Substitutions in an antibody Fv against Mediator subunit 20

The target was Mediator of RNA polymerase II transcription subunit 20 (mdt-20) from Caenorhabditis briggsae.

Target sequence: MGVSWVFEAEQTAKSVERILEGIGAELMGQFQVDVIPYNPATPSTDYATNIVMHHSKCPQSTFSICPKTDFRVSPKAVCDRGFDLILGKLAGGLVIDNAGKIEINGNEYNIHSDWTVRVGTATQGTTVKGVVVEVEYDPTVIIVQCREMMAEFIKQVFNKYHETQPEIFKITEKPERYSTLDTMWQYLQIAAKLRKKT

Starting Fv, with heavy and light chains each numbered sequentially: VH: EVQLVQSGAEVKKPGATVKISCKVSGYTFTDYYMNWVQQAPGKGLEWMGWVDPEDGETDVAEKFQGRVTITADTSTDTAYMELSSLRSEDTAVYYCATELYFWGSYFDYWGQGTTVTVSS VL: DIQMTQSPSSLSASVGDRVTITCKASQSISSYVDWYQQKPGKAPKLLIYAASSLQSGVPSRFSGSGSGTDFTFTISSLQPEDIATYYCQQSYSTPYTFGGGTKVEIK

A model of the two together, with the target as the first chain:
């Protein structure tokens, strides 16, 4: 996985896809991201909500974040796919919140080999909550090497959204290696906002 | 620890504007939405709206659209609610409230309340 | 908007009694119901979140249950300090809406 910039789009998924097709993007297949809250089963200070996430690009991984006030201090882990079964059946202290689950389903596109763009519709149950776009620059994992180029790409393609960089792009004073958890944090923040909208 | 401290009581005439402040301490102000809740005398609670202090995005209940402005000042860790074109039915206690749980929408910390009296 | 219908509007019970308050949502909201206690002249205090989870520092005599549209708040053994008005709130979607409240008194 390269560096990703994830944002909510104001257009419909079809409209976004038409823009991509108009610039020659090649449809590569489907993608899915899910965001699944697990809440404390009993009133206890020993447990906090754990947000469990999956990205179809990482089919062998389960992402777990216990969100705190700051990404840098939030406990987080990348686990194998068995982790969900342990949380759901053996943890004893956490209960899955199916109603709070956000699913993002859509299509993945490639542009000039270096760019992958994922366009998905976010749903909570049967309710559509919004459209989410992930722009990935594949060749690097160093944010400072690509963030300005990614902003220009988004500006050229969508003529919008490039003014607001993801939080993760701003908090690093020096280059750090971008990881899949950084992408999942962006999805988590967007899902949290979308859940709170009508 | 976590504290939400609101500005003091106000007496206003119909047609005036009130601006209530809510100063935050004990957590990172920009990490959580700030909500505003109205409670008219002898009545229940009514949600007015929220602001995201990080980027200033707001949502306002339809009843208050056009009259309420909810803002945040990250340099002072203070949220504001401004209600214009005041009417007698706006006489109420106004609360700021926040959740410190990222994924929740429940309000675990509340300001002490600000009484606004609108009288002719 | 999601309506929260809370009942009863008031009740009177003896110390030690089991007290039950209900809320009904106008549509399914899963477990996104919170319960607040409000004493006169004070801000509301969160007791229960996510329908059944007890907030830190809240006595275990308070409990909540339900999912979908029908929710119940229970005080297993009413104490003198529990005199207050209790509110349910849906936290599923904006606008967040509250029940009409239940005034609990000791007879």
């Amino acid at each position: 996985m390269g560096v990703s910039w994830v944002f909510e789009a104001e257009q419909t998924a079809k409209s976004v896809e038409r823009i991509l097709e108009g610039i020659g993007a090649e449809l590569m297949g489907q993608f899915q991201v899910d965001v699944i809250p697990y809440n404390p089963a009993t009133p206890s200070t020993d447990y906090a909500t754990n947000i469990v996430m999956h990205h179809s690009k990482c089919p062998q991984s389960t992402f777990s974040i216990c969100p705190k006030t700051d990404f840098r201090v939030s406990p987080k882990a990348v686990c194998d796919r068995g982790f969900d079964l342990i949380l759901g059946k053996l943890a004893g202290g956490l209960v899955i919140d199916n109603a709070g689950k956000i699913e993002i389903n859509g299509n993945e596109y490639n542009i000039h080999s270096d760019w992958t763009v994922r366009v998905g519709t976010a749903t909570q149950g049967t309710t559509v909550k919004g459209v989410v776009v992930e722009v990935e620059y594949d060749p690097t994992v160093i944010i400072v090497q690509c963030r300005e180029m990614m902003a220009e790409f988004i500006k050229q393609v969508f003529n919008k959204y490039h003014e607001t960089q993801p939080e993760i792009f701003k908090i690093t004073e020096k280059p750090e290696r971008y990881s899949t958890l950084d992408t999942m944090w962006q999805y988590l923040q967007i899902a949290a906002k979308l859940r709170k909208k009508t | 620890e976590v504290q939400l401290v609101q500005s003091g009581a106000e007496v206003k005439k119909p047609g005036a504007t009130v601006k209530i402040s809510c100063k935050v301490s004990g957590y990172t102000f920009t990490d959580y939405y700030m909500n505003w809740v109205q409670q008219a005398p002898g009545k229940g609670l009514e949600w007015m709206g929220w602001v995201d202090p990080e980027d200033g995005e707001t949502d306002v209940a339809e009843k208050f659209q056009g009259r309420v402005t909810i803002t945040a000042d990250t340099s002072t860790d203070t949220a504001y609610m401004e209600l214009s074109s005041l009417r007698s039915e706006d006489t109420a206690v106004y609360y700021c409230a926040t959740e410190l749980y990222f994924w929740g929408s429940y309000f675990d910390y509340w300001g002490q309340g600000t009484t606004v009296t609108v009288s002719s | 908007d999601i309506q929260m219908t809370q009942s009863p509007s008031s009740l009177s019970a003896s110390v030690g009694d089991r007290v039950t308050i209900t809320c009904k949502a106008s549509q399914s909201i899963s477990s996104y119901v919170d319960w607040y206690q409000q004493k006169p002249g004070k801000a509301p205090k969160l007791l229960i979140y996510a329908a059944s989870s007890l907030q830190s520092g809240v006595p275990s005599r308070f409990s909540g249950s339900g999912s979908g549209t029908d929710f119940t708040f229970t005080i297993s053994s009413l104490q003198p300090e529990d005199i207050a008005t209790y509110y349910c709130q849906q936290s599923y979607s904006t606008p967040y809406t509250f029940g009409g409240g239940t005034k609990v008194e000791i007879k």

Every structure and binding outcome described here was predicted by computation rather than measured.

1. Heavy E99D+F102Y+S105D scored about level with the starting design, which remained the current lead. Originally, heavy E99 formed a salt bridge with target K196, heavy F102 rested against target P67, L188, Q189 and A192, and heavy S105 hydrogen-bonded to target R195. The mutant could not be placed reliably on the target, so the fate of these contacts was unknown.

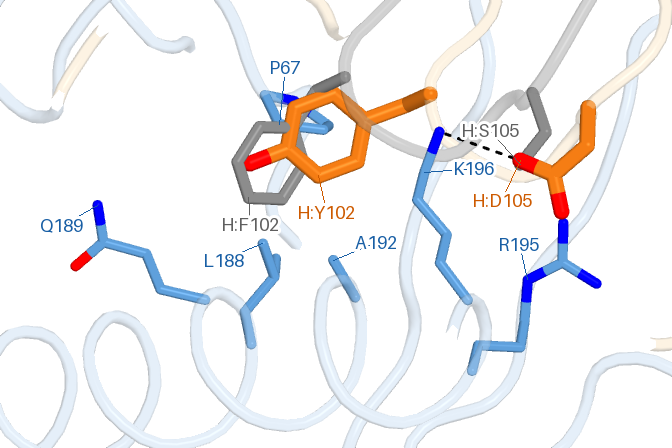
Heavy F102Y and S105D are shown near target P67, L188, R195 and K196, with old side chains in gray, new ones in orange and target residues in blue. Throughout, dashed lines are the polar contacts of just the one model drawn; only those that persist from model to model count as bonds in the text.

2. Heavy Y101D+F102Y left predicted affinity essentially unchanged and was not kept. Heavy Y101 had no stable partner, whereas the aspartate touched target A48 and hydrogen-bonded to target T49. Heavy Y102 kept the phenylalanine's contacts and added target K68, T69 and K196. Losses elsewhere, including the salt bridge from heavy D52 to target K193, may have offset these gains.

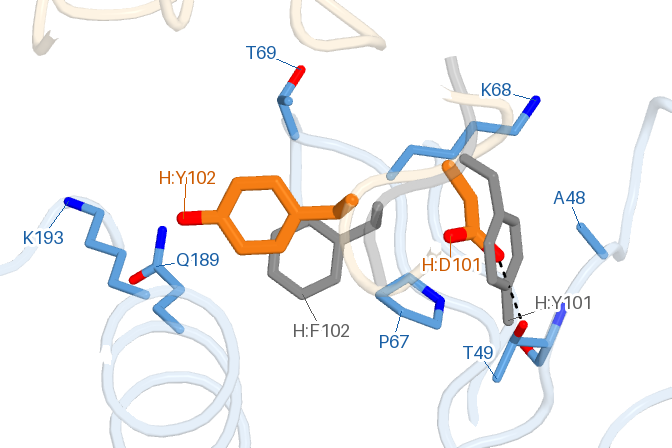
Heavy F102Y and Y101D are shown with target A48, T49, P67, K68 and T69.

3. With heavy T98R+E99D+F102Y, predicted binding was about the same, and the current lead stayed. Heavy position 98 made no lasting target contact as either threonine or arginine, and the shorter heavy D99 preserved the salt bridge to target K196. Heavy Y102 gained target W185 but gave up target Q189 and A192, which looked like an even exchange.

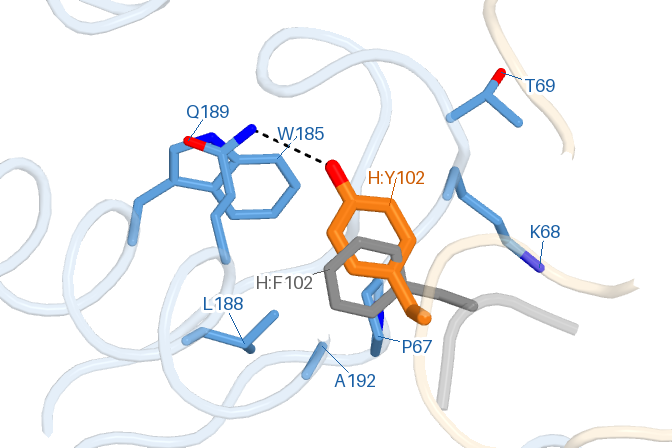
Heavy F102Y is shown among target P67, W185, L188, Q189 and A192.

4. Heavy E99D+L100E+F102Y was a poorer predicted binder and was dropped. It placed an extra negative charge in CDR-H3, where heavy L100 had not consistently touched the target. Although heavy L100E was the only substitution not seen before, the mutant had no dependable pose, and contacts could not explain the decline.

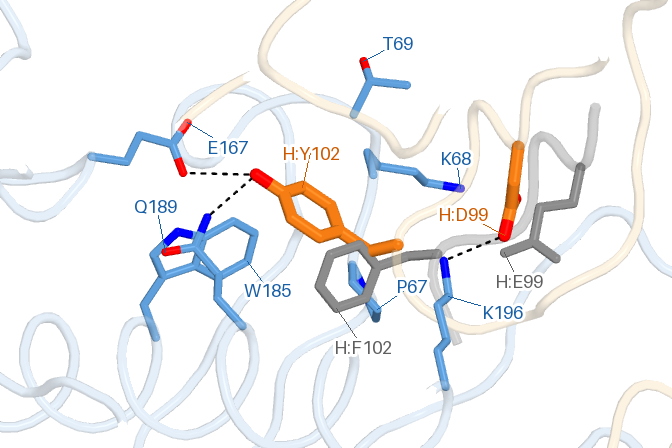
Heavy F102Y and E99D are shown with target P67, W185, Q189 and K196.

5. Predicted binding was weaker for heavy Y33E + light Y32N, so both tyrosines stayed. Heavy Y33 in CDR-H1 had lain against target K196. Light Y32 in CDR-L1 had contacted target D97, G100 and R195, with a hydrogen bond to the aspartate. Smaller polar side chains plausibly gave up useful aromatic packing, but the new pose was uncertain and neither substitution was tested alone.

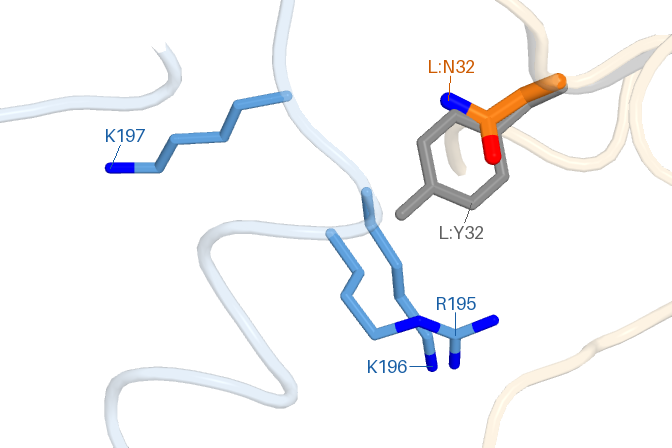
Light Y32N is shown near target R195, K196 and K197, with the old binder laid onto the new pose.

6. Heavy E99D+Y101D+F102Y scored above the starting design and became the current lead. Heavy D99 retained the salt bridge to target K196, while heavy D101 only grazed target T49 and K196. Heavy Y102, with its added hydroxyl, hydrogen-bonded to target Q189 and the backbone of target T69, and it leaned on target W185. The backbones of heavy Y102 and G104 also bonded to target K196. Only heavy E99D separated this design from mutant 2, yet mutants 1, 3 and 4 had carried it without a gain, suggesting that the substitutions worked together.

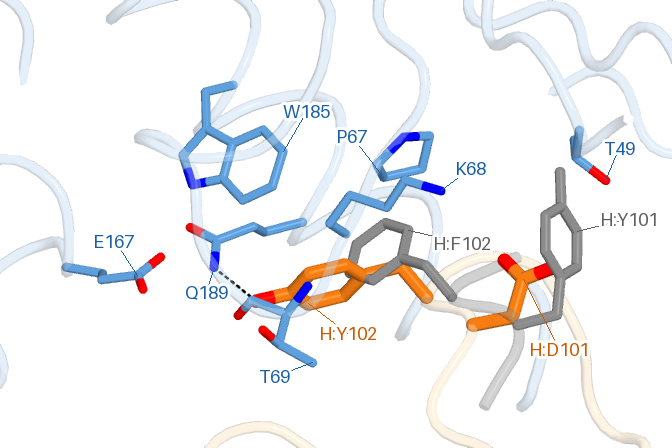
Heavy F102Y and Y101D are shown beside target T49, T69, W185 and Q189.

7. Heavy D101Y + light T94E had lower predicted affinity than the current lead and was set aside. Light T94 in CDR-L3 had hydrogen-bonded to target T198 through both backbone and side chain. The longer glutamate may have fitted poorly there, or restoring the bulky heavy Y101 may have disturbed CDR-H3. Without a reliable pose, neither explanation could be checked.

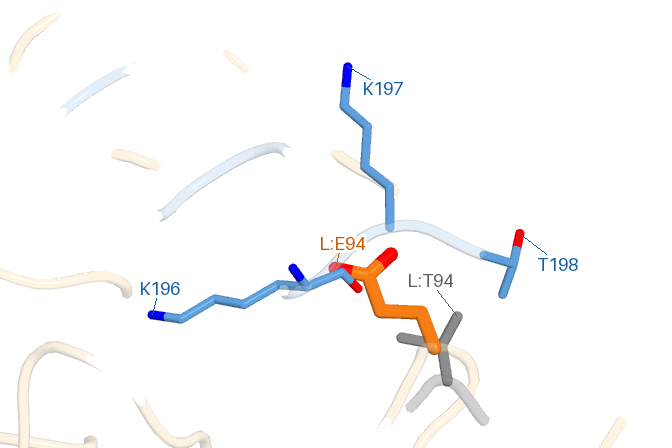
Light T94E is shown with target K196, K197 and T198.

8. Heavy D101Y + light S91D was expected to be a weaker binder and was not carried forward. Light S91 had only brushed target R195. An aspartate near an arginine might form a salt bridge, but no trustworthy pose emerged to show one. Because this mutant shared heavy D101Y with mutant 7, neither decline could be assigned to the light chain.

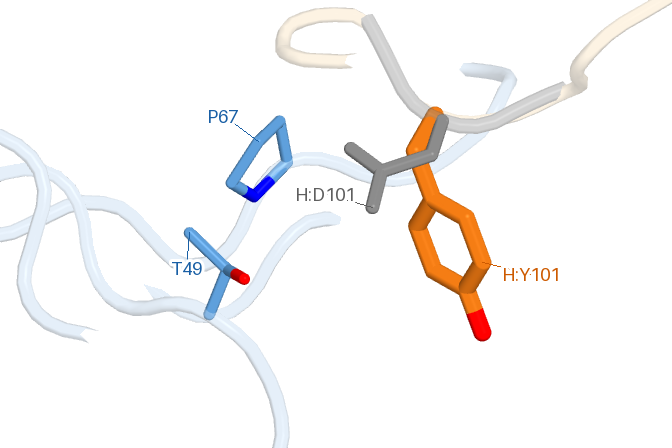
Heavy D101Y is shown near target T49 and P67.

9. Predicted affinity was slightly higher for heavy D99G+L100R+S105D, which became the current lead. Glycine removed the salt bridge from heavy position 99 to target K196. Heavy D105 now lay against that lysine, whereas the serine had hydrogen-bonded to target R195. Heavy R100 made only glancing contact with target P67, K68 and T69, and heavy D55 gained a salt bridge to target K193. Meanwhile, heavy D31 and E54 came close to like charges, target D70 and E167 respectively, which may have limited the gain.

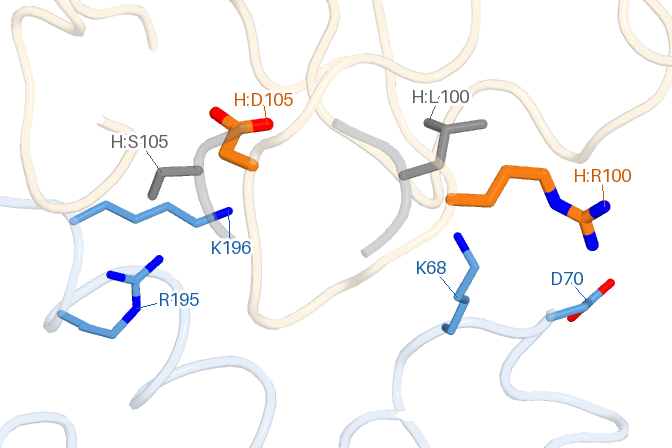
Heavy S105D and L100R are shown with target K68, D70, R195 and K196.

10. Heavy D101Y alone scored below the current lead, so the aspartate stayed. In the current lead, heavy D101 rested against target K68, while the tyrosine mutant had no well-defined pose. This single substitution showed that aspartate was preferred here, perhaps because a small acid suited the nearby lysine better than a large ring did.

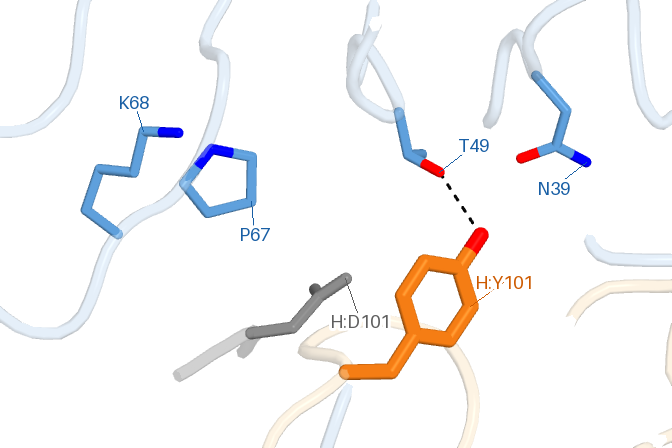
Heavy D101Y is shown among target N39, T49, P67 and K68.

11. Heavy T98R+G99D + light S93D was a comparable predicted binder, and the current lead was retained. Heavy D99 restored the salt bridge to target K196, and heavy R98 found no steady partner. Light S93 had skimmed target K196 and K197, whereas the aspartate paired with target K129. The pose shifted, however, and heavy D101 lost target K68. The new salt bridges may have been offset by this rearrangement.

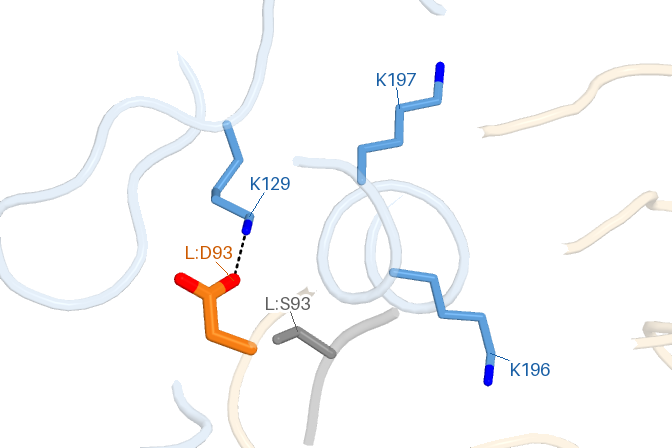
Light S93D is shown with target K129, K196 and K197.

12. With heavy E54R + light Y92W, predicted binding was far stronger, and the mutant became the current lead. In CDR-H2, heavy E54 had sat near the like charge of target E167, and the arginine now packed against that glutamate, presumably relieving repulsion. In CDR-L3, tryptophan traded the tyrosine's hydrogen bond to target Q124 for broader packing across target A99, G100 and Q124, while keeping the backbone bond to target R195. Heavy D105 also gained a salt bridge to target K196. This mutant alone could not divide the credit between the substitutions.

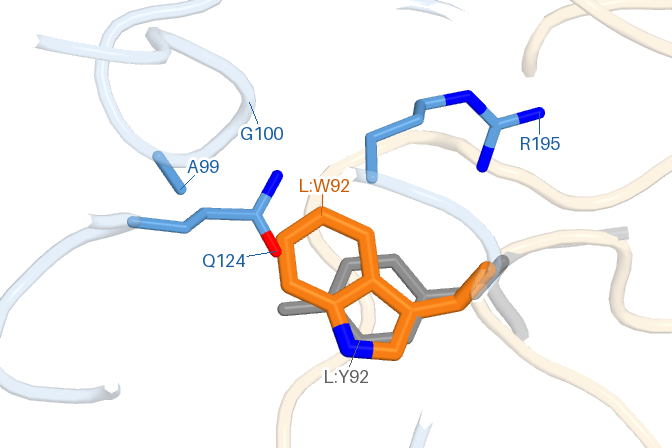
Light Y92W is shown with target A99, G100, Q124 and R195.

13. Light S93D scored far below the current lead and was discarded. The serine had made only faint contact with target K196, K197 and T198, and the mutant could not be positioned with confidence. Such slight contacts did not explain so large a drop.

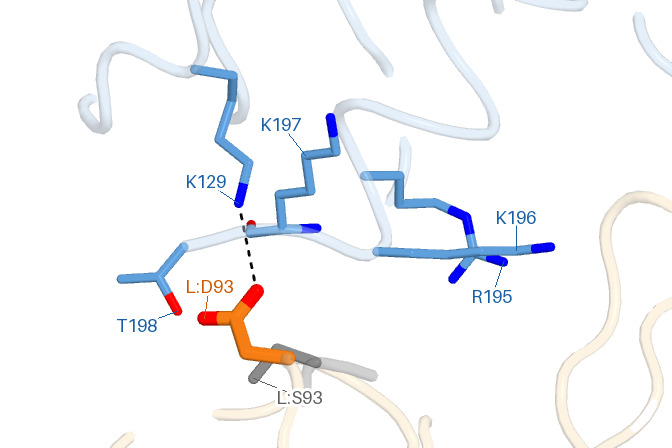
Light S93D is shown near target K129, K196, K197 and T198.

14. Heavy T98R + light S93D was expected to be a far weaker binder and was not kept. Heavy R98 again lacked a stable contact. As in mutant 11, light D93 formed a salt bridge with target K129, the pose moved, and heavy D101 lost target K68. Heavy Y33 also came away from target K193. The aspartate may have favored a different placement, whose cost depended on the rest of the antibody.

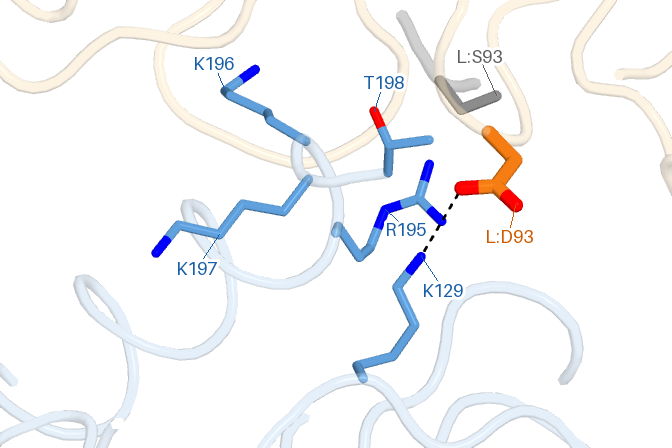
Light S93D is shown beside target K129, R195, K196 and K197.

15. Light W92Y lowered predicted affinity, so tryptophan was retained. The tyrosine hydrogen-bonded to target Q124 and the backbone of target A99, but the packing across target A99, G100 and Q124 disappeared. Heavy D101 also lost target K68, and heavy D105 lost its salt bridge to target K196. This reversal showed that light W92 contributed to mutant 12, probably through its larger ring surface.

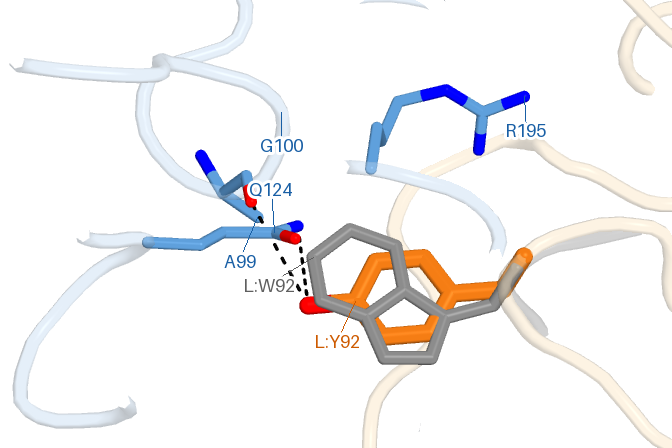
Light W92Y is shown with target A99, G100, Q124 and R195.

The best design overall was mutant 12, carrying heavy E54R+E99G+L100R+Y101D+F102Y+S105D and light Y92W relative to the start. Its predicted binding was far stronger than that of the starting design, although its interface was modelled with only moderate confidence.

Final sequences: VH: EVQLVQSGAEVKKPGATVKISCKVSGYTFTDYYMNWVQQAPGKGLEWMGWVDPRDGETDVAEKFQGRVTITADTSTDTAYMELSSLRSEDTAVYYCATGRDYWGDYFDYWGQGTTVTVSS VL: DIQMTQSPSSLSASVGDRVTITCKASQSISSYVDWYQQKPGKAPKLLIYAASSLQSGVPSRFSGSGSGTDFTFTISSLQPEDIATYYCQQSWSTPYTFGGGTKVEIK

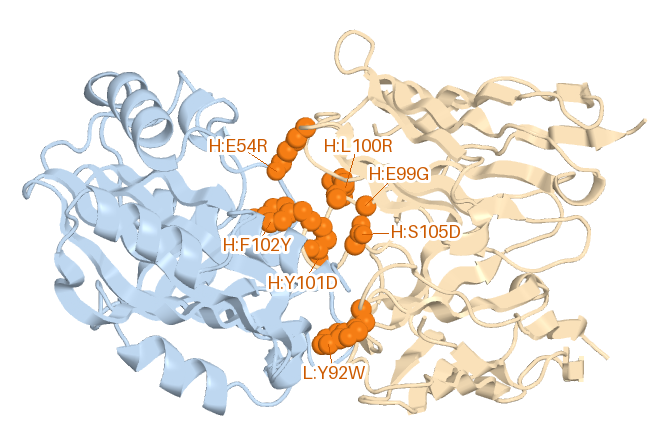
The whole final complex is shown with the target in pale blue, the binder in pale orange and the side chains that differ from the start as orange spheres.

For this target, the predictions favored an aromatic core. Heavy W103, which was never varied, sat among target V35, P37, I51 and the helical face from L188 to R195. Beside it, heavy Y102 covered target P67, W185 and L188. Light position 92 preferred tryptophan to tyrosine against target A99, G100 and Q124, and replacing heavy Y33 and light Y32 together with smaller polar residues was disfavored.

Around that core, the favored design matched the target's charges. Heavy D52, D55 and E57 paired with target K193, heavy D105 paired with target K196, heavy D101 lay against target K68, and heavy R54 met target E167. Of these, only heavy D101 was tested by a single substitution.

The predictions argued against returning heavy position 101 to tyrosine and against adding acids simply because basic residues were nearby. No mutant with an acid at heavy position 100 or light position 91, 93 or 94 scored above the current lead, although only light S93D was tested alone. They favored keeping the small, neutral serine at light position 93, even though aspartate there could form a salt bridge.